Interviewer: Which residue stands out at this site?

Designer: A tyrosine on one of the target's helices, with leucines and arginines nearby and an acidic stretch on a neighbouring helix. The target is a nucleotide pyrophosphohydrolase from an Acidobacteriota bacterium, possibly just one domain of it. All the structures and binding changes here come from a computer model's assessment of predicted interfaces, not from measurement.

Interviewer: The target's sequence is: MSLLPLTPPQSSDSNTNWRDLYRAALLELDPSKLAQRVAEAESAVTAKANELFRNGDGNSEESEDLSDALYALQALRSVLKHASTTVDKPNDMEVA

The starting minibinder, with 79 residues, is: SVREKIDKIWEKAKGMSEDEAIFYASLSIFRLVRRYGVDPVEVAETVKEVLKEREGELKYVAIEEALEKVADIIILEAN

The predicted pose of the binder on its target:
């Protein structure tokens, strides 16, 4: 029973893992595509975190990275909300 | 001390592949804000300062581009 993660087998069947999705979201420049990237990354991060927690690996380096990645993706989600507000443009001064 | 923490991130990222450096450094910077409670503006400004002062040390422009975005995201989140 190897502790080798599922990552090696996943690379043979799936090109998608939470690390790749996280990087894609971080590097995405198109606000319209960013929403999809963030949603996909958050789903993958959450799913992996739950898997590790259930398996008793909740204090692993990966679990810590997942926690921090989720916060980063939530910050990116906030950028998306500001991007929608930015369509109104700063000169609209919505705060007023 | 924020500068020292960020300098340590750079030191470790220098030994990493492009993908690993982006992953490690971005998460480590965000961790300063989330876990250590450091002022987001201070973190973001320090990251930008280090990017300028230590330009080229990470060897891959993609890493520096990603970290610039991290700093921008942190500032936007704080607003």

How do they meet?

Designer: The binder's second helix lies across that tyrosine, Y22, and reaches the target's D65, D68 and Y71. Its fourth helix meets the target around L26 and A75. Each design makes swaps in the parent, meaning the best binder so far.

Interviewer: What does I22V/S26D do?

Designer: It is predicted to diminish binding. The binder's V22 still rests against target R23, but D26 loses serine's hydrogen bond to target Y22 and lies against target L26. A charge beside that leucine may be unwelcome, though the two swaps can't be separated.

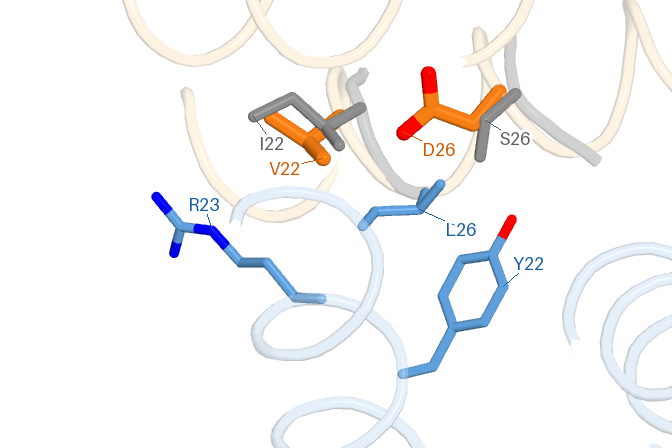
I22V/S26D near target Y22, R23 and L26, with old side chains gray, new ones orange and target residues blue. Throughout, dashed lines are the polar contacts of just the one model drawn; some don't hold up in repeat predictions, and the text doesn't count them.

Interviewer: And A66Y?

Designer: This is predicted to be damaging. The binder's alanine only grazes target L26 and L27, and tyrosine packs against both. However, binder V70 loses target L26, and binder D19 stops packing against target R23. The ring seems to gain its contacts at other residues' expense.

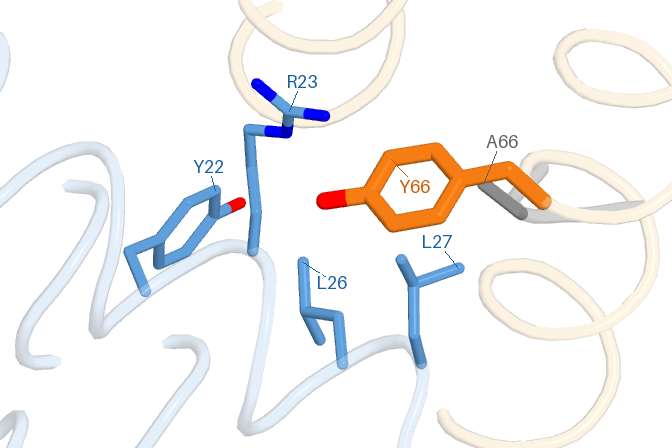
A66Y with target Y22, R23, L26 and L27.

Interviewer: What about S26N/A66I?

Designer: The pair is predicted to diminish binding. Binder N26 makes no hydrogen bond to target Y22. I66 leans on the target's L26 and L27, but binder V70 again loses its contact, and binder L27 and R31 pack less against the acidic stretch.

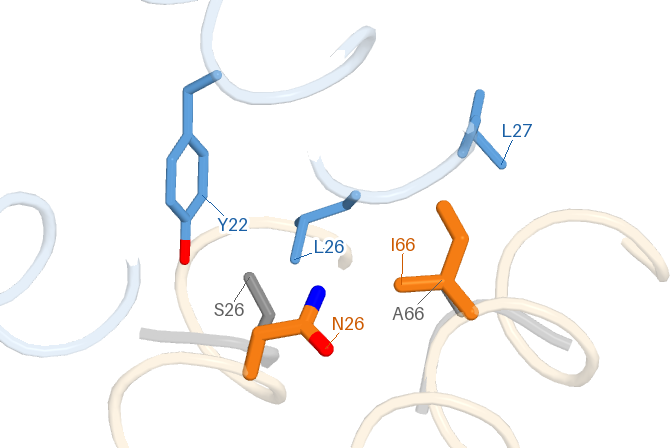
S26N/A66I with target Y22, L26 and L27.

Interviewer: How does F23W/S26Y fare?

Designer: It is predicted to be severely damaging. In the parent, binder F23 touches target W18, R19, Y22 and D65, while S26 bonds to that same tyrosine. With both enlarged, the model finds no reliable placement for the binder. Crowding is a plausible cause.

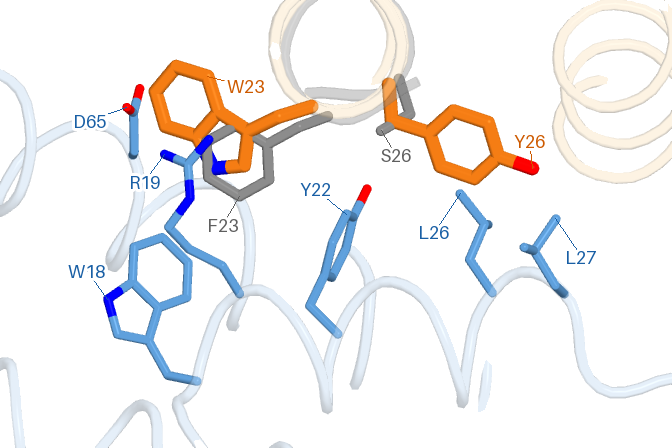
F23W/S26Y laid onto the parent's pose, with target W18, R19, Y22 and L26.

Interviewer: And L27N/R35Y?

Designer: That is predicted to diminish binding sharply. The parent's L27 fits among target Y22, D65, D68 and A69, and its R35 forms a salt bridge with D68. The swaps remove a hydrophobic side chain and a charge together, and leave no dependable structure to show which matters more.

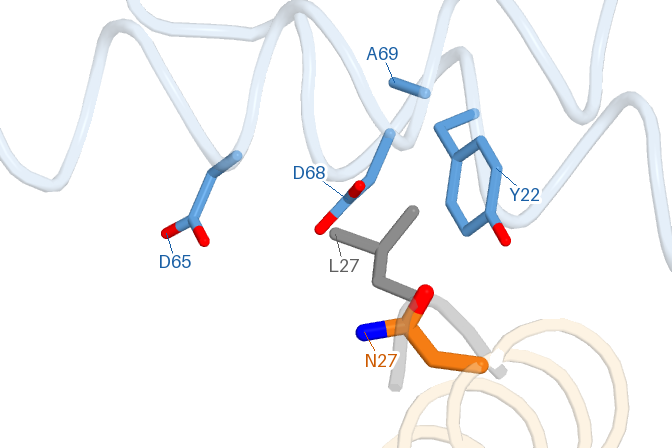
L27N with target Y22, D65, D68 and A69.

Interviewer: What happens with S26M/E77D?

Designer: These swaps are predicted to be highly damaging. Methionine lacks the hydroxyl that bonds to target Y22, and aspartate is shorter than the glutamate reaching target A75 and S78. Either could matter, but the binder's position is too uncertain to read new contacts.

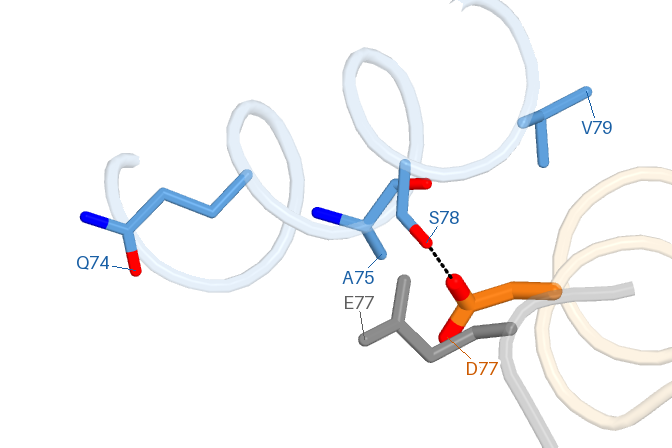
E77D with target Q74, A75, S78 and V79.

Interviewer: How about F23W/A66F?

Designer: It is predicted to diminish binding. Despite its size, binder W23 keeps target R19 and Y22 but loses W18 and D65. F66 packs against target L26 and L27, and binder V70 comes away from L26. That loss accompanies tyrosine, isoleucine and phenylalanine at binder position 66, suggesting there is little spare room.

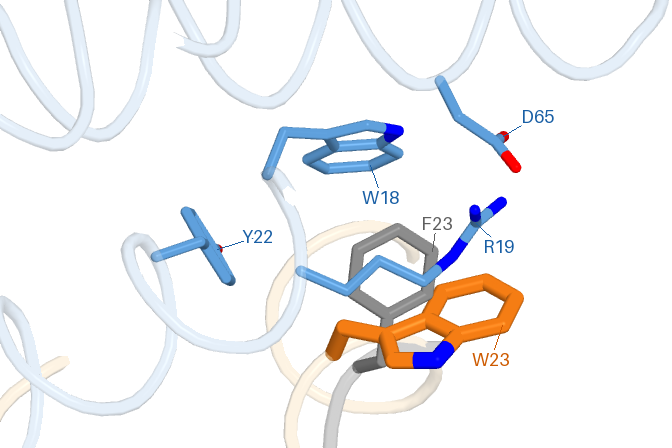
F23W with target W18, R19, Y22 and D65.

Interviewer: What does E77R do alone?

Designer: It is predicted to be tolerated, leaving binding about the same. Arginine keeps the contact with target A75 and trades the hydrogen bond to target S78 for packing against target Y71. The position apparently doesn't need a negative charge. The parent stays.

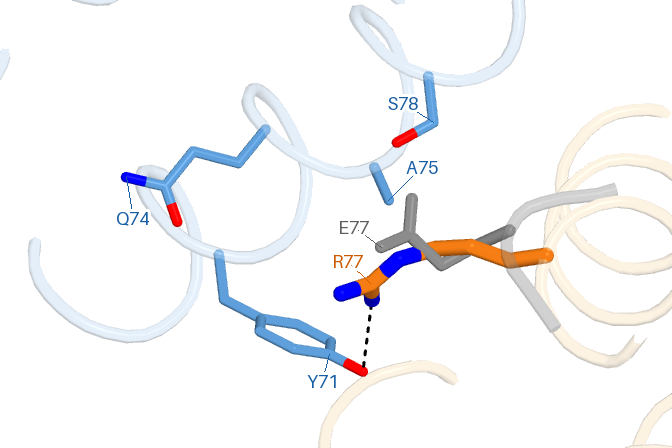
E77R with target Y71, Q74, A75 and S78.

Interviewer: And V33I/E77N?

Designer: This is predicted to boost binding greatly, and it becomes the parent. Binder V33 has no steady contact, whereas the slightly larger isoleucine reaches target Y71. N77 sits against target A75 and S78. Binder R34 also gains packing against target D68, and binder R35 a salt bridge to target E64. The helix may be better seated, though this design can't apportion the credit.

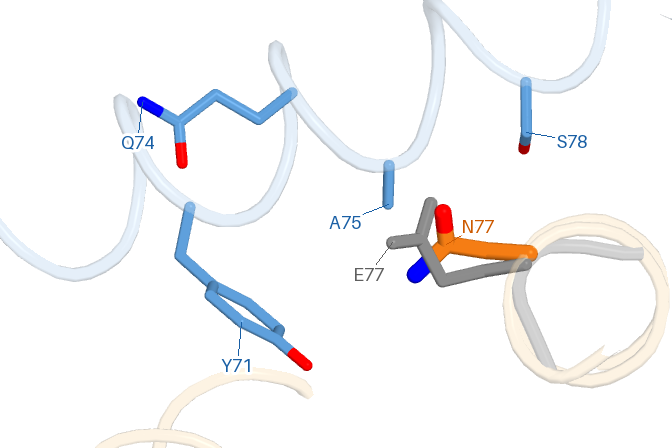
E77N with target Y71, Q74, A75 and S78.

Interviewer: What comes of E45L/K69R?

Designer: The pair is predicted to be advantageous, and both swaps carry forward. Binder R69 keeps lysine's hydrogen bonds to the backbone of target L26 and E28, and adds packing against target L29. Arginine's broad, flat tip suits exposed backbone carbonyls. Binder position 45 has no steady target contact before or after, so contacts can't explain any part it plays.

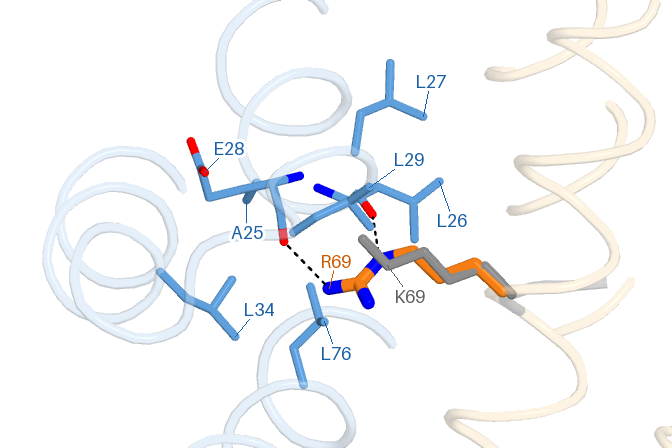
K69R with target L26, L27, E28 and L29.

Interviewer: What about S26A by itself?

Designer: It is predicted to diminish binding severely. Removing the hydroxyl removes the hydrogen bond to target Y22. Alanine hardly reaches that ring or target L26, and binder V70 loses L26 too. Since this is a lone swap, it points directly to the serine's importance.

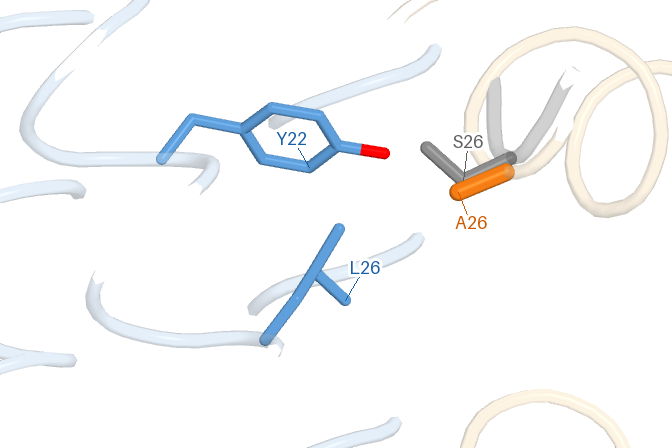
S26A with target Y22 and L26.

Interviewer: And R31N/R34L?

Designer: They are predicted to be very damaging. The parent's R31 forms salt bridges with target D65 and D68, and its R34 with target E64 and D68. Binder N31 still hydrogen-bonds to D68 and binder L34 packs against D68 and Y71, but neither is charged. Binder R35 switches its salt bridge from E64 to D68, apparently too little compensation on so acidic a surface.

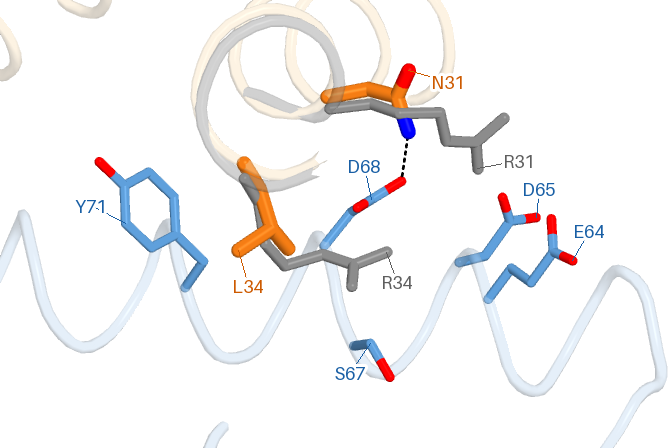
R31N/R34L with target E64, D65, S67, D68 and Y71.

Interviewer: How does R31K/R69K compare?

Designer: It is predicted to diminish binding greatly, even with both charges kept. Binder K31 pairs with target D68 but not D65. Binder K69 loses the backbone hydrogen bonds and only brushes the target's leucines, and binder R34 loses its bridge to target E64. Arginine's ability to engage several partners may matter at either position, or both.

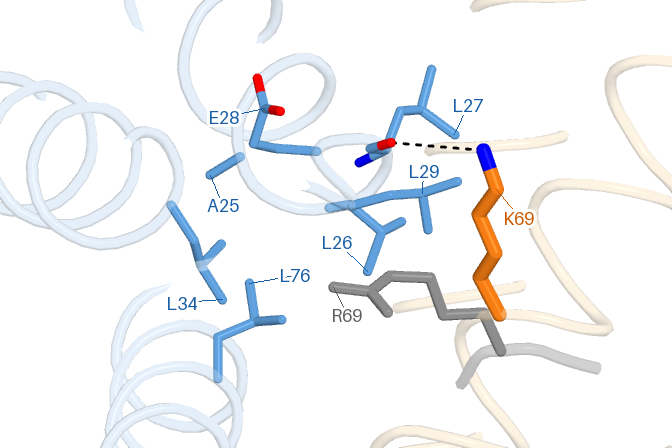
R69K with target L26, L27, E28 and L29.

Interviewer: What about F23W/R34Q?

Designer: That is predicted to be damaging. Binder W23 again misses target W18, although binder L27 now touches it. Q34 keeps target Y71 but gives up the salt bridges to target E64 and D68. Both changes could contribute.

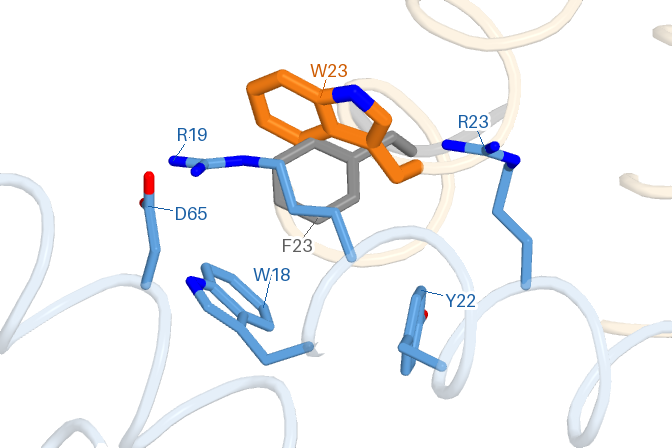
F23W with target W18, R19, Y22 and R23.

Interviewer: And I22Y/I73E?

Designer: The design is predicted to diminish binding sharply. The binder's new tyrosine adds contacts, bonding to the backbone of target R23 and packing against target L26 and L27. But binder E73 leaves isoleucine's place on target A75 and L76 for S78 and V79, and binder R34 loses target E64. A carboxylate probably suits that nonpolar patch poorly, though the tyrosine may share the blame.

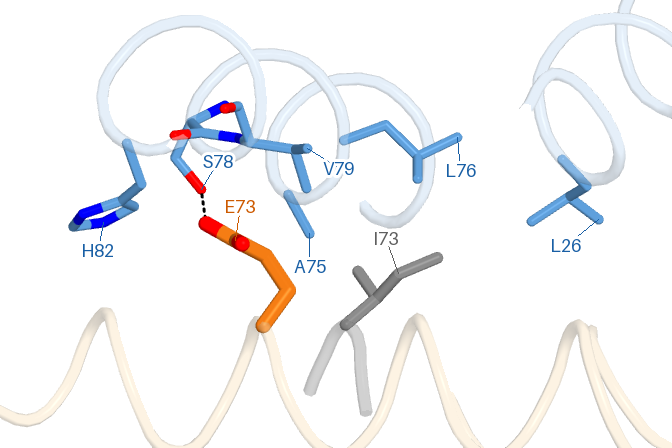
I73E with target A75, L76, S78 and V79.

Interviewer: What does F23L do?

Designer: It is predicted to boost binding, and becomes the parent. Leucine keeps target R19 and Y22 while letting go of W18. Elsewhere, the backbone of binder D19 gains a hydrogen bond to target R23, and binder R31 gains a salt bridge to target E61. A smaller side chain may let the helix settle more favorably.

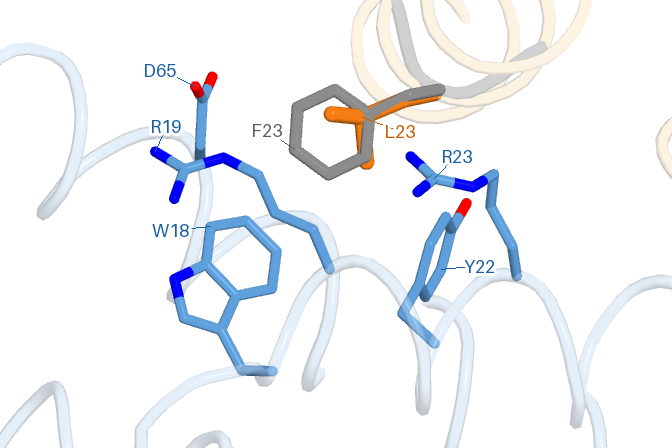
F23L with target W18, R19, Y22 and R23.

Interviewer: And going back to valine with I33V?

Designer: The reversal is predicted to be damaging. Valine still touches target Y71, but binder R31 loses its bridge to target E61, and binder R34 its bridge to target E64 and its packing against D68. This isolates a benefit of isoleucine, which seems to help position the nearby arginines.

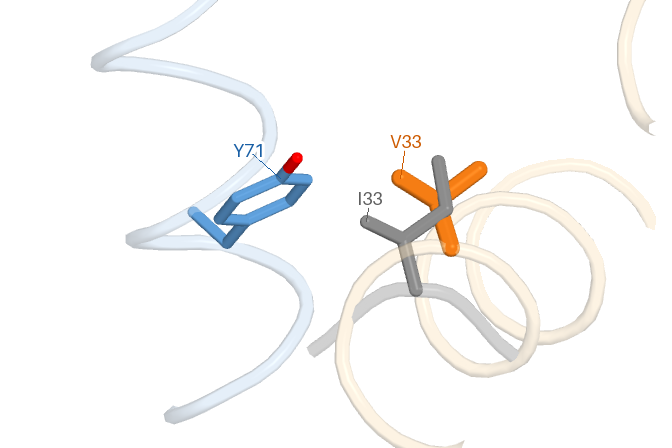
I33V with target Y71.

Interviewer: How does L27I/R31Q fare?

Designer: It is predicted to diminish binding. Binder I27 keeps target Y22 and D68 and picks up W18, but loses D65 and A69. Q31 offers a hydrogen bond to D68 in place of salt bridges across target E61, D65 and D68. Farther away, binder R69 loses its backbone hydrogen bonds, so the disturbance seems to spread.

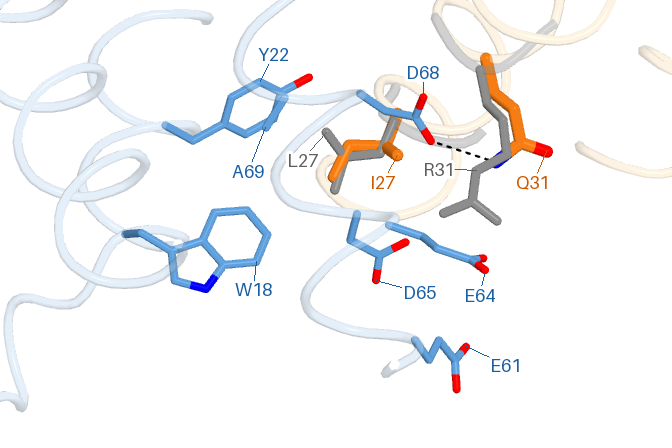
L27I/R31Q with target W18, Y22, E61, D65 and D68.

Interviewer: What about I22L/S26D?

Designer: This is predicted to be damaging. Binder L22 trades target R23 for L26, and D26 does hydrogen-bond to target Y22 here. But the binder shifts: its P40 meets target Y71 and A75, while its R34 loses the bridge to target E64. Reaching the tyrosine is apparently not enough if the rest is displaced.

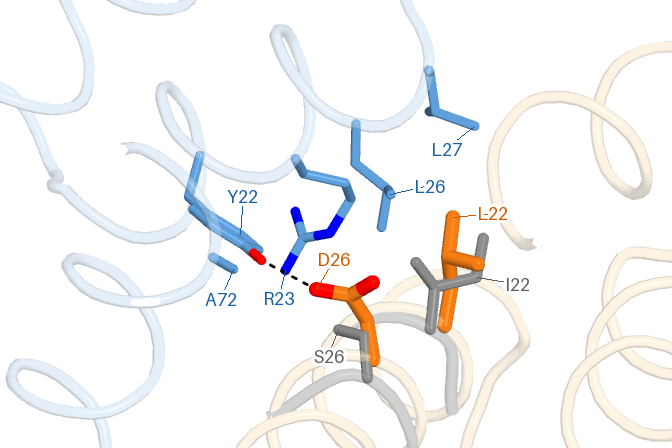
I22L/S26D with target Y22, R23, L26 and L27.

Interviewer: Which design comes out best overall?

Designer: The one carrying F23L/V33I/E45L/K69R/E77N. It is predicted to bind far better than the start, with a confidently modelled interface. Its sequence is: SVREKIDKIWEKAKGMSEDEAILYASLSIFRLIRRYGVDPVEVALTVKEVLKEREGELKYVAIEEALERVADIIILNAN

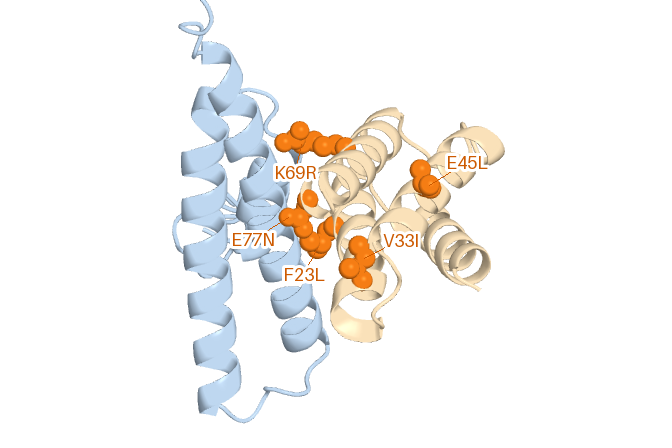
The final complex, with the target pale blue, the binder pale orange and side chains that differ from the start as orange spheres.

Interviewer: So what does this target want from a binder?

Designer: Around target Y22, the predictions favor a small hydrogen-bonding serine at binder position 26, flanked by leucines at 23 and 27. For the target's acidic stretch from E61 to D68, they favor binder arginines at 31 and 34, supported by R35. Against target Y71 they favor isoleucine at binder position 33, next to F30, which is never varied.

On the binder's fourth helix, the favored pattern is arginine at 69 for the target's backbone at L26 and E28, with V70 and I73 covering the nonpolar surface. Binder position 77 accepts some variety, with asparagine bonding to target S78 in the best design.

The predictions argue against replacing the binder's S26 or enlarging its A66. Mostly from paired swaps, they also disfavor tryptophan at 23, a charge at 73, and lysine or neutral residues in place of those arginines. Throughout, they favor side chains that fit without costing their neighbours a contact.